# Mutating a nanobody against bacterial dihydrofolate reductase

Target, bacterial dihydrofolate reductase: MRKLKLQMGVSVDGFVSRPESESWISEWDEQLWRFTADLIETSDTILLGRGMTPEFMTYWEEAANKPEDQEFRIAKLLVDMPKIVFSQTINEVAGLNSRVENGPLVEAVTQLKQQPGKDLIVYGGIGFVSSLIENGLIDEFHFFVHPFAFGGGGRIFKSLVPLKHEASTAYECGIVVNSYILDNNQT

Starting nanobody, numbered sequentially along the chain: QVQLVESGGGLVQAGGSLRLSCAASERTFGIATMGWFRQAPGKEREFVAAIRLLDRKTDYADSVKGRFTISRDNNKNTISLQMNSLKPEDTAVYYCAASRFLLRNYPPSKFHHWGQGTQVTVSS

Predicted structure:
């Protein structure tokens, strides 16, 4: 069965966004870029919510044209990978290698997991990821913990979700990657 | 898309002062660092100053330390460069730039968005 993996930046105190627009993303060291590329390469399909999709496509397609940028390798991987945009309100989306999924979330994701292939990866947005979590659809969680506490902001968990720890790696840039799997033995 | 708009360039006598401003569009998401670069004729674009928007931490090129001050205005997405004690060597096109990352060093390749530039001319 294909696994659905989440990669998401988070503050020390558990927020994945701030109400302010400023980016809080630390500059990454080479080892973290390598971990990220390896994680992406475990997957062959990106899942996205509708709201995040225009910014995601625009940002990474632009980055994929800048071979001197530190993000270039990641950008090429993300642009080249098939993307499924989940929406019940639109039928088309701009962006390379993408299509819209209009079906019910649980059925659509379960069907994808039953197909042959590599794993699936999701980046956001918050509402889409929260819905995936509430339906038990995310199998692995990779939290990139940035060295800030926000004191408020967006969250992706709305209730208790039991997790089993797999790994923690501290990077020289100040990010800690904490990896967990969904613990289904709690039901 | 982020759009950066510079203002405040012009002609000034040596020893004078000038203030540049750069506004990022209200649709700015994911900017962590803003800064200024400059390019004189026949030279490569060089770093001048940077500010991290989240915590307002600043950094400067050695050639401008003590003379130039970068600051973030009360508007969240506007930065200014106060240039005092200007020299003819400061003559250049000044570019506003932005990065999604909280940067520690400032090669142009780490900046994702650029303004069109504003001319500063310092007469002797």
């Amino acid at each position: 069965m294909r696994k659905l993996k989440l990669q998401m930046g988070v503050s020390v105190d558990g927020f994945v966004s701030r109400p302010e627009s400023e980016s809080w993303i630390s500059e990454w060291d080479e080892q973290l870029w390598r971990f990220t590329a390896d994680l992406i390469e475990t997957s062959d399909t990106i899942l996205l919510g509708r709201g995040m999709t225009p910014e995601f496509m625009t940002y990474w397609e632009e980055a994929a044209n800048k071979p001197e940028d530190q993000e270039f390798r990641i950008a090429k991987l993300l642009v080249d990978m098939p993307k499924i945009v989940f929406s019940q309100t639109i039928n088309e989306v701009a962006g390379l290698n993408s299509r819209v999924e209009n079906g019910p979330l649980v059925e659509a994701v379960t069907q994808l997991k039953q197909q042959p292939g590599k794993d699936l990866i999701v980046y956001g947005g918050i509402g889409f990821v929260s819905s995936l979590i509430e339906n038990g659809l995310i199998d692995e969680f990779h939290f990139f913990v940035h060295p800030f506490a926000f004191g408020g902001g967006g969250r992706i968990f709305k209730s208790l979700v039991p997790l089993k720890h797999e790994a923690s790696t501290a990077y020289e840039c100040g990010i800690v990657v904490n990896s967990y799997i969904l613990d289904n033995n709690q039901t | 898309q982020v759009q950066l708009v510079e203002s405040g360039g012009g002609l000034v006598q040596a020893g004078g002062s000038l203030r540049l401003s750069c506004a990022a569009s209200e649709r700015t998401f994911g900017i962590a660092t803003m800064g200024w670069f400059r390019q004189a004729p026949g030279k490569e674009r060089e770093f001048v100053a940077a500010i991290r928007l989240l915590d307002r931490k600043t950094d400067y090129a050695d050639s401008v330390k003590g003379r130039f001050t970068i600051s973030r205005d009360n508007n969240k997405n506007t930065i200014s460069l106060q240039m005092n004690s200007l020299k003819p060597e400061d003559t250049a096109v000044y570019y506003c730039a932005a990065s999604r990352f909280l940067l520690r060093n400032y090669p142009p390749s780490k900046f994702h968005h650029w303004g069109q530039g504003t001319q500063v001319t310092v007469s002797s």

Every structure and every effect on binding described here is computed, not measured.

## CDR3 and CDR2 against the target's loops

Is the nanobody mutation L102S positive, negative or null for affinity? Negative, by prediction, so the starting design remains the baseline, the best design so far. In CDR3, L102 rests against target W24, I25 and F148 and forms a backbone-to-backbone hydrogen bond with I25. The serine variant yields no reliable pose, so its contacts are unknown. A small polar side chain is probably a poor substitute for leucine on this hydrophobic patch.

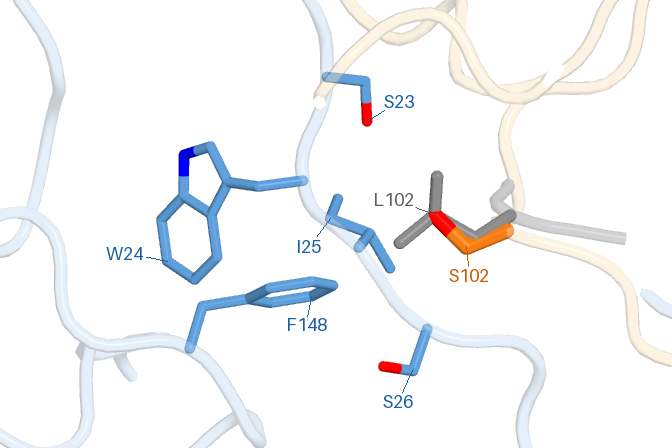
L102S beside target W24, I25 and F148, with the old side chain in gray, the new one in orange and target residues in blue. Throughout, dashed lines are the polar contacts of just the one model drawn; only those that persist from model to model count as bonds in the text.

Which binds more strongly, L54I+R100H or the baseline? The variant is predicted to be stronger, and it becomes the baseline. In CDR2, I54 touches target R18, W24 and F148, just as leucine does. In CDR3, H100 keeps the backbone hydrogen bond to target S23 and the packing against Y59, but gives up arginine's hydrogen bond to Y59 and salt bridge with E71. Nearby, binder L102 gains a backbone-to-backbone bond with target E27. CDR3 may sit better as a result, though neither mutation can be credited alone.

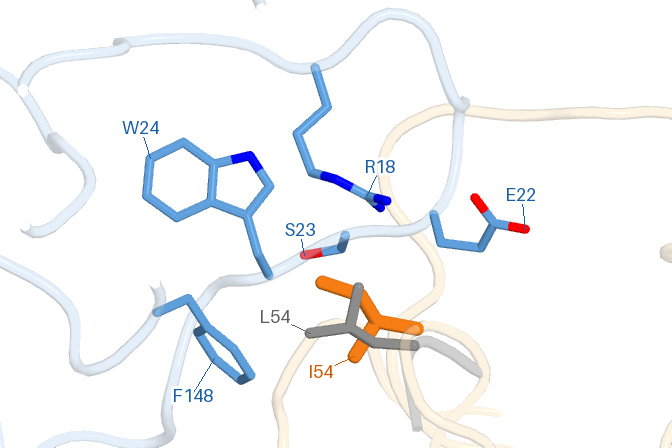
L54I with target R18, W24 and F148.

How does L103S change affinity? It is predicted to lower it, and the baseline stays. L103 in CDR3 lies against target E27, which serine only grazes. Two neighbours also suffer: binder F101 loses its packing against target W33, and binder R104 loses its backbone hydrogen bond to target E27. The leucine's bulk may help hold this stretch of the loop in place.

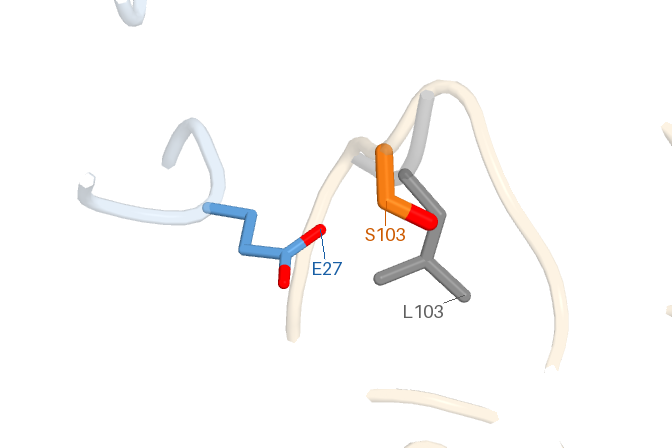
L103S next to target E27.

Is N105L positive, negative or null? The computed effect is negative, so asparagine stays. N105 in CDR3 only brushes target E27, and leucine finds no lasting contact. So small a change at the interface hardly explains the result. Asparagine may suit the loop's shape or its exposure to water better.

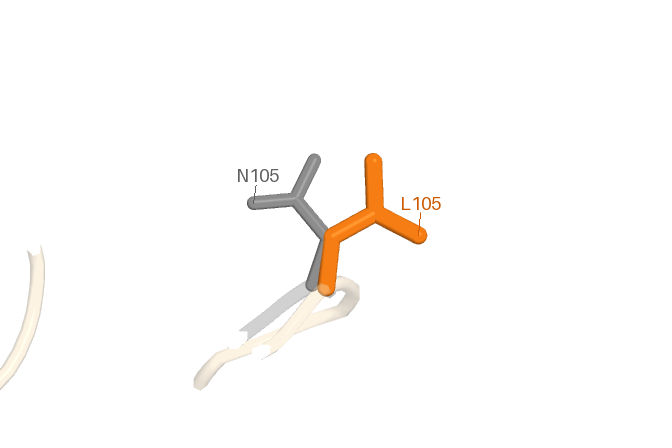
N105L, with no target residue close enough to be drawn.

## CDR1 and its neighbouring loops

How does R27T+L103F rank against the baseline? The baseline is predicted to bind far more strongly and is kept. Binder R27 in CDR1 has no steady partner on the target, while L103 leans on target E27. The variant cannot be placed with confidence. A rigid aromatic ring might fit position 103 poorly, or CDR1 might need its arginine for internal reasons, and this pair cannot separate the two.

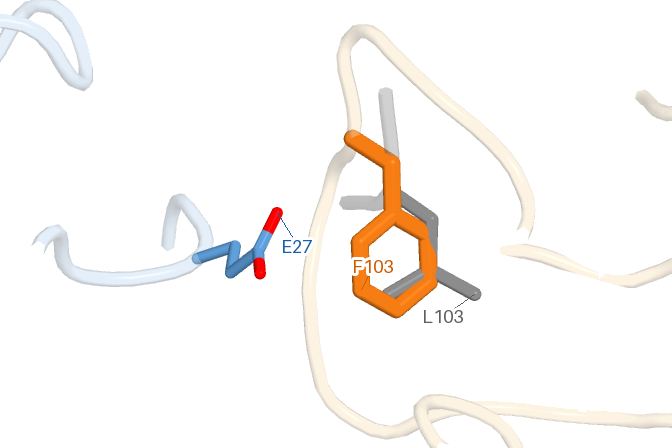
L103F next to target E27.

What does F29V+L53K do to affinity? Modelled affinity falls sharply, and both mutations are dropped. F29 in CDR1 packs against target E55, and L53 in CDR2 against target E22. Lysine might seem a natural partner for that glutamate, but no dependable pose emerges to show a salt bridge. Valine's shorter reach, the loss of leucine's nonpolar surface, or both could be responsible.

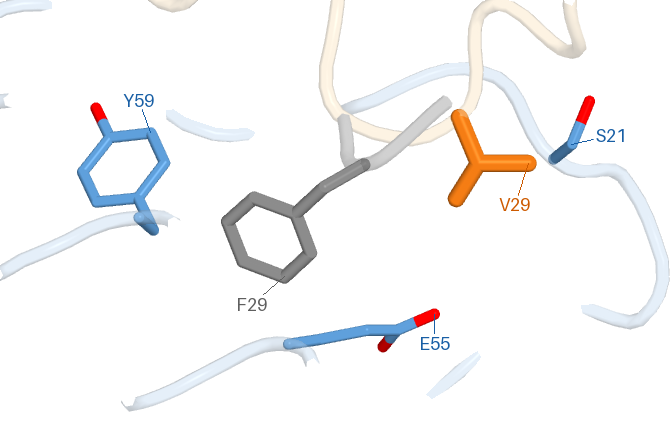
F29V laid onto the earlier design's pose, near target S21, E55 and Y59.

Would you rate G30R+I54L positive, negative or null? Null, by prediction, so the baseline is unchanged. G30 in CDR1 lightly touches target S23, whereas arginine skims target E55 and Y59. Position 54 meets target R18, W24 and F148 with either side chain. Binder H100 gains a hydrogen bond to target Y59, but binder I31 loses its backbone bond with target S23, and binder A32 and L53 stop packing against target S23 and E22, respectively. The gains and losses may cancel.

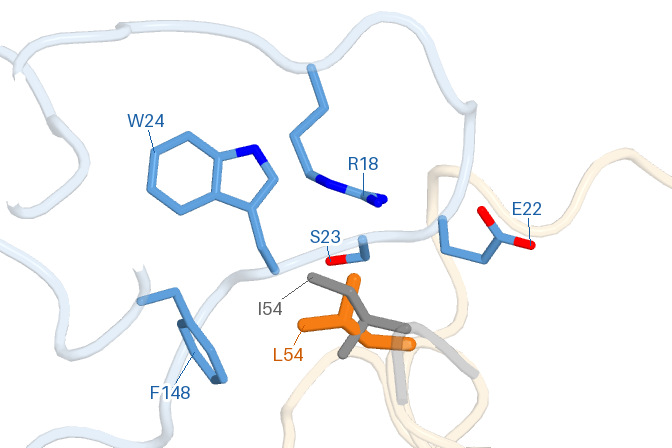
I54L with target R18, W24 and F148.

Which is stronger, R52F or the baseline? The baseline, by a wide computed margin, so R52 stays. This CDR2 arginine makes only glancing contact with target F148. Phenylalanine could in principle stack against that ring, yet the variant has no trustworthy pose. The original contact is too slight to explain the loss, which suggests that R52 may support the nanobody's own loops or contribute a useful charge.

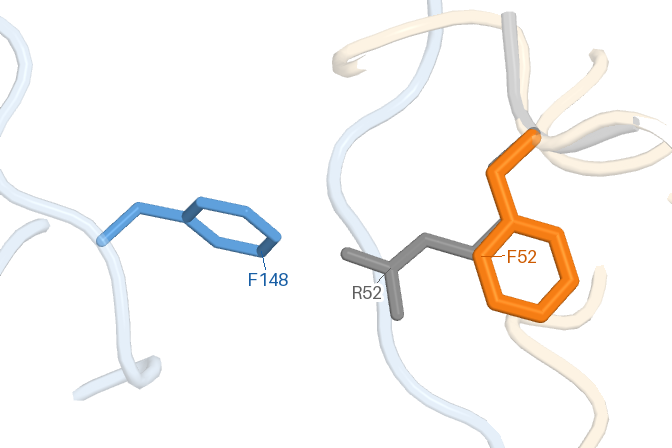
R52F laid onto the earlier design's pose, beside target F148.

How does D55N+R104H affect affinity? It is expected to lower it greatly and is set aside. Binder D55 in CDR2 grazes target F148, and asparagine has no steady contact. In CDR3, position 104 keeps its hydrogen bond to target E27, which uses the binder's backbone and so needs no particular side chain. These contacts do not account for the drop. Both mutations remove a charge, so longer-range electrostatics or interactions within the nanobody may matter.

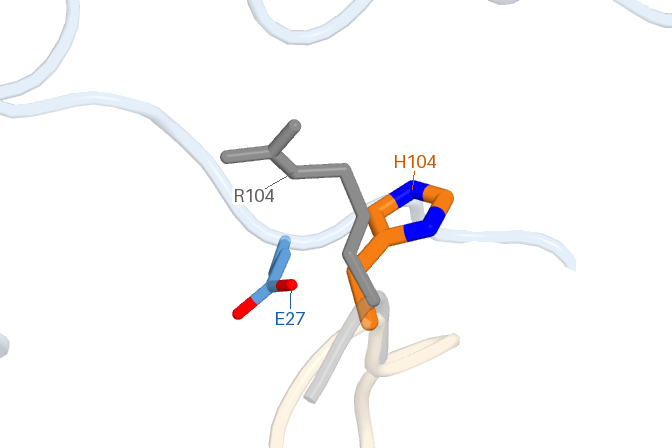
R104H next to target E27.

## CDR3 between the target's loops and helices

Is H100F+L103G positive, negative or null? Strongly negative in the prediction, and the baseline holds. H100 packs against target Y59 and bonds through its backbone to target S23, while L103 rests on target E27. No reliable pose is found for the variant. Phenylalanine lacks histidine's polar ring atoms, and glycine removes a side chain while loosening the backbone. Harm from glycine would fit the L103S result, but its share here is unknown.

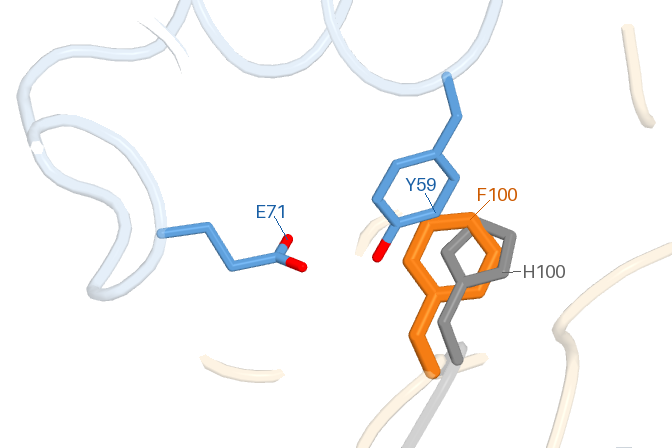
H100F laid onto the earlier design's pose, with target Y59 and E71.

Does A32Y+F101L or the baseline bind more strongly? The baseline is predicted to be much stronger and is retained. The small A32 in CDR1 sits against target S23, and F101 in CDR3 spreads across target I25, S26, E27, W33 and E71. The variant's placement is too uncertain to give new contacts. Tyrosine may crowd the space that alanine fills, and leucine may cover less of the target than the ring does.

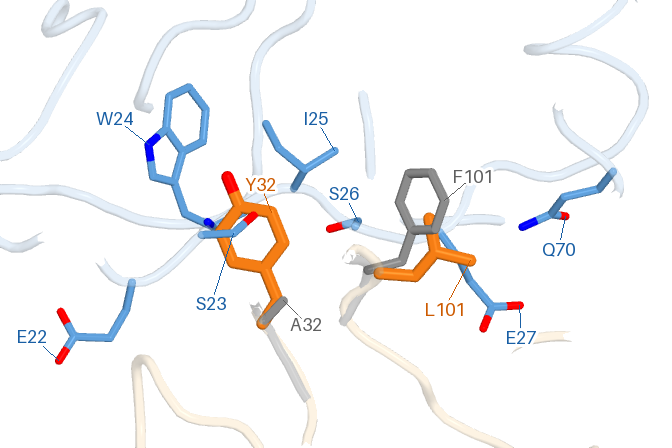
A32Y+F101L laid onto the earlier design's pose, with target E22 through E27 and Q70.

How does H112R change affinity? It raises predicted affinity, and this variant becomes the baseline. Near the end of CDR3, H112 only brushes target K66, D69 and E71. Arginine forms salt bridges with target D69 and E71, hydrogen-bonds to the backbone of Y59, and packs against Y59, A63, K66 and D69. Its own backbone bonds to target K66.

Elsewhere, binder F101 trades packing against target S26 for Q70, binder I54 loses target F148, and binder L102 loses its backbone bond with target E27. The gain belongs to this single mutation, probably because a long, positively charged side chain can engage two acidic residues that histidine scarcely reaches.

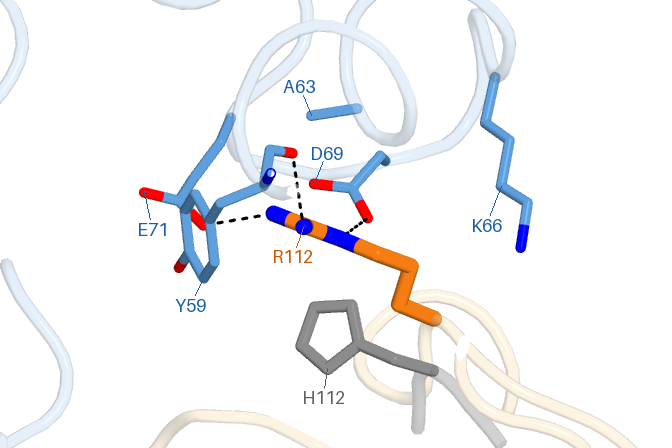
H112R among target Y59, A63, K66, D69 and E71.

Would you call L103R+K110R positive, negative or null? The computed effect is strongly negative, so neither mutation is kept. In this baseline, L103 makes only light contact with target E27, while K110, also in CDR3, packs against that glutamate and forms a salt bridge with it. The variant gives no convincing pose. Two bulky cations may crowd or repel each other here, even with an acidic partner close by.

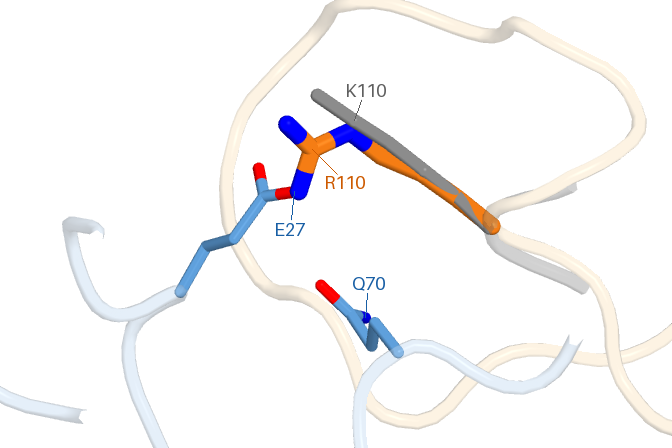
K110R laid onto the earlier design's pose, near target E27 and Q70.

How does L103D+H113D rank against the baseline? It falls far behind in predicted binding and is discarded. Both CDR3 residues touch the target only lightly, L103 at target E27 and H113 at target E62 and K66. The variant cannot be reliably positioned. Each aspartate would put a negative charge near a target glutamate, so repulsion is a plausible cause.

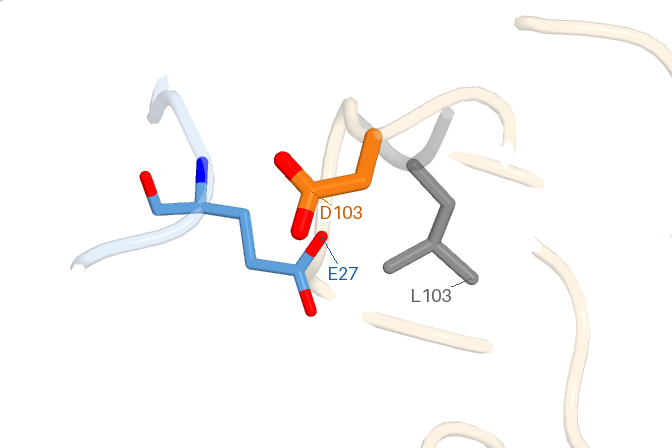
L103D next to target E27.

What does I54L+L103I do to affinity? It leaves modelled affinity about the same, so the baseline stays. Position 54 exchanges packing against target R18 and W24 for F148, and I103 packs against target E27 where leucine only grazes it. Both swaps preserve size and hydrophobicity, which may be why the pair is tolerated.

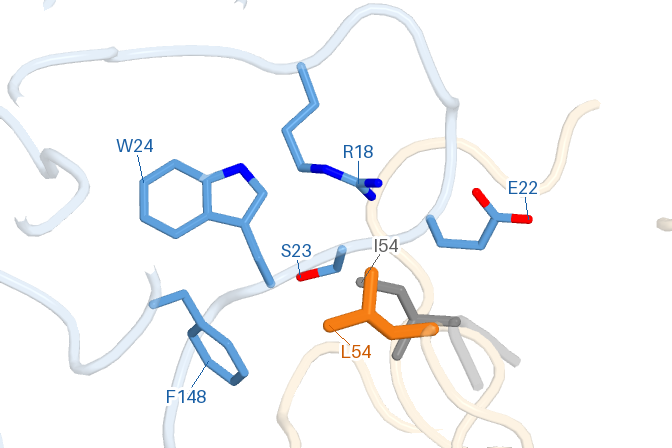
I54L shown with target R18, W24 and F148.

## CDR1 and CDR3 around target S23

Is F29H+A32P positive, negative or null? Strongly negative, according to the prediction, and the baseline is kept. In CDR1, F29 lies against target S21 and E55, and A32 against target S23. The variant has no dependable pose. Histidine makes the ring more polar, while proline restricts the backbone and removes its amide hydrogen. Either could disturb how CDR1 meets the target.

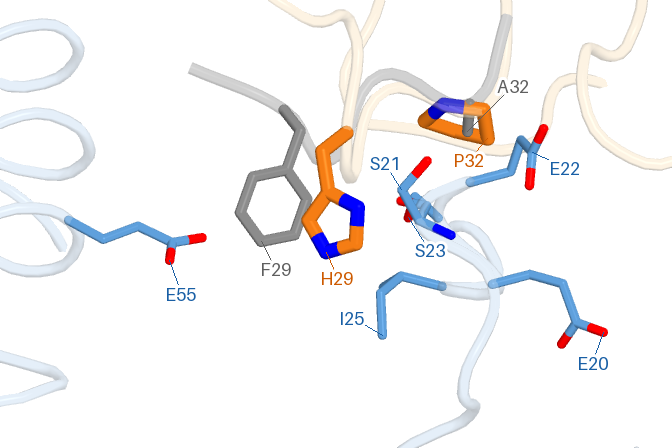
F29H+A32P laid onto the earlier design's pose, near target S21, S23 and E55.

Which binds more strongly, I31L+F101R or the baseline? The variant is predicted to be stronger, and both mutations are carried forward. I31 in CDR1 only skims target E22 and S23, whereas L31 forms a backbone-to-backbone hydrogen bond with S23. F101 packs against target I25, E27, W33, Q70 and E71. Its replacement, R101, packs against target I25, W28 and W33, hydrogen-bonds to the backbone of S26 and forms a salt bridge with E71.

Binder F29 also gains packing against target Y59, and binder L102 and R104 regain backbone bonds to target E27. Arginine seems suited to this mixed site, offering a hydrocarbon stem to the nonpolar residues and a charged tip to the glutamate. Still, neither mutation is tested alone, so the credit goes to the pair.

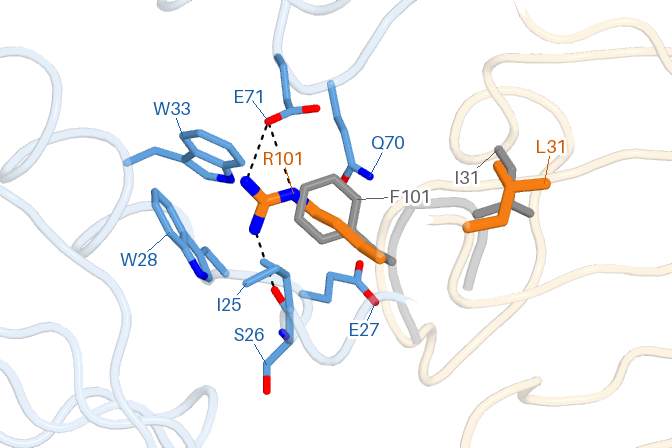
I31L+F101R with target I25, S26, W28, W33 and E71.

## The whole interface

The best design carries I31L+L54I+R100H+F101R+H112R. It is predicted to bind far better than the starting nanobody, and its modelled interface is moderately confident.

Final sequence: QVQLVESGGGLVQAGGSLRLSCAASERTFGLATMGWFRQAPGKEREFVAAIRLIDRKTDYADSVKGRFTISRDNNKNTISLQMNSLKPEDTAVYYCAASHRLLRNYPPSKFRHWGQGTQVTVSS

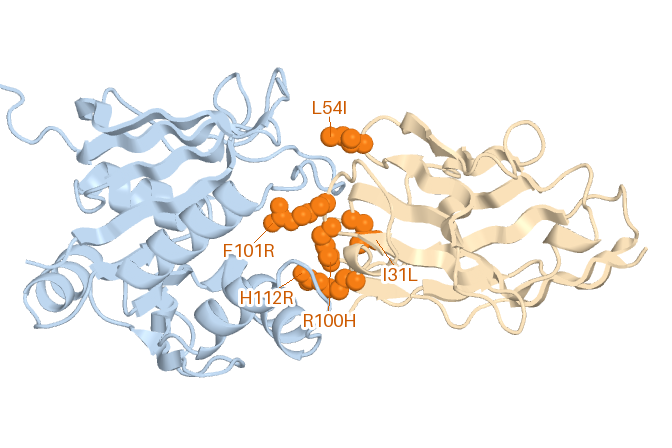
The whole final complex, with the target in pale blue, the binder in pale orange and the side chains that differ from the start as orange spheres.

The predictions favor a binder whose CDR3 pairs positive charges with the target's acidic residues: R112 with target D69 and E71, R101 with target E71, and K110 with target E27. Of these, only R112 is supported by a single mutation. They also favor a hydrophobic L102 against target W24, I25 and F148, and loop shapes that let the backbone at binder positions 31, 100, 102 and 104 hydrogen-bond to target S23, I25 and E27.

Around that core, the favored design has rings at 29 and 100 against target Y59, a small alanine at 32, and L53 and framework R72 against target E22. Leucine or isoleucine appears acceptable at binder positions 54 and 103.

The predictions disfavor serine at 102 or 103, phenylalanine at 52 and leucine at 105, even where the original residue hardly touches the target. Paired mutations suggest further caution with bulk or proline at 32, a smaller or more polar residue at 29, and aspartates near the target's glutamates. Positive charge appears to help only where it fits, since the variant with arginine at both 103 and 110 is predicted to bind far worse.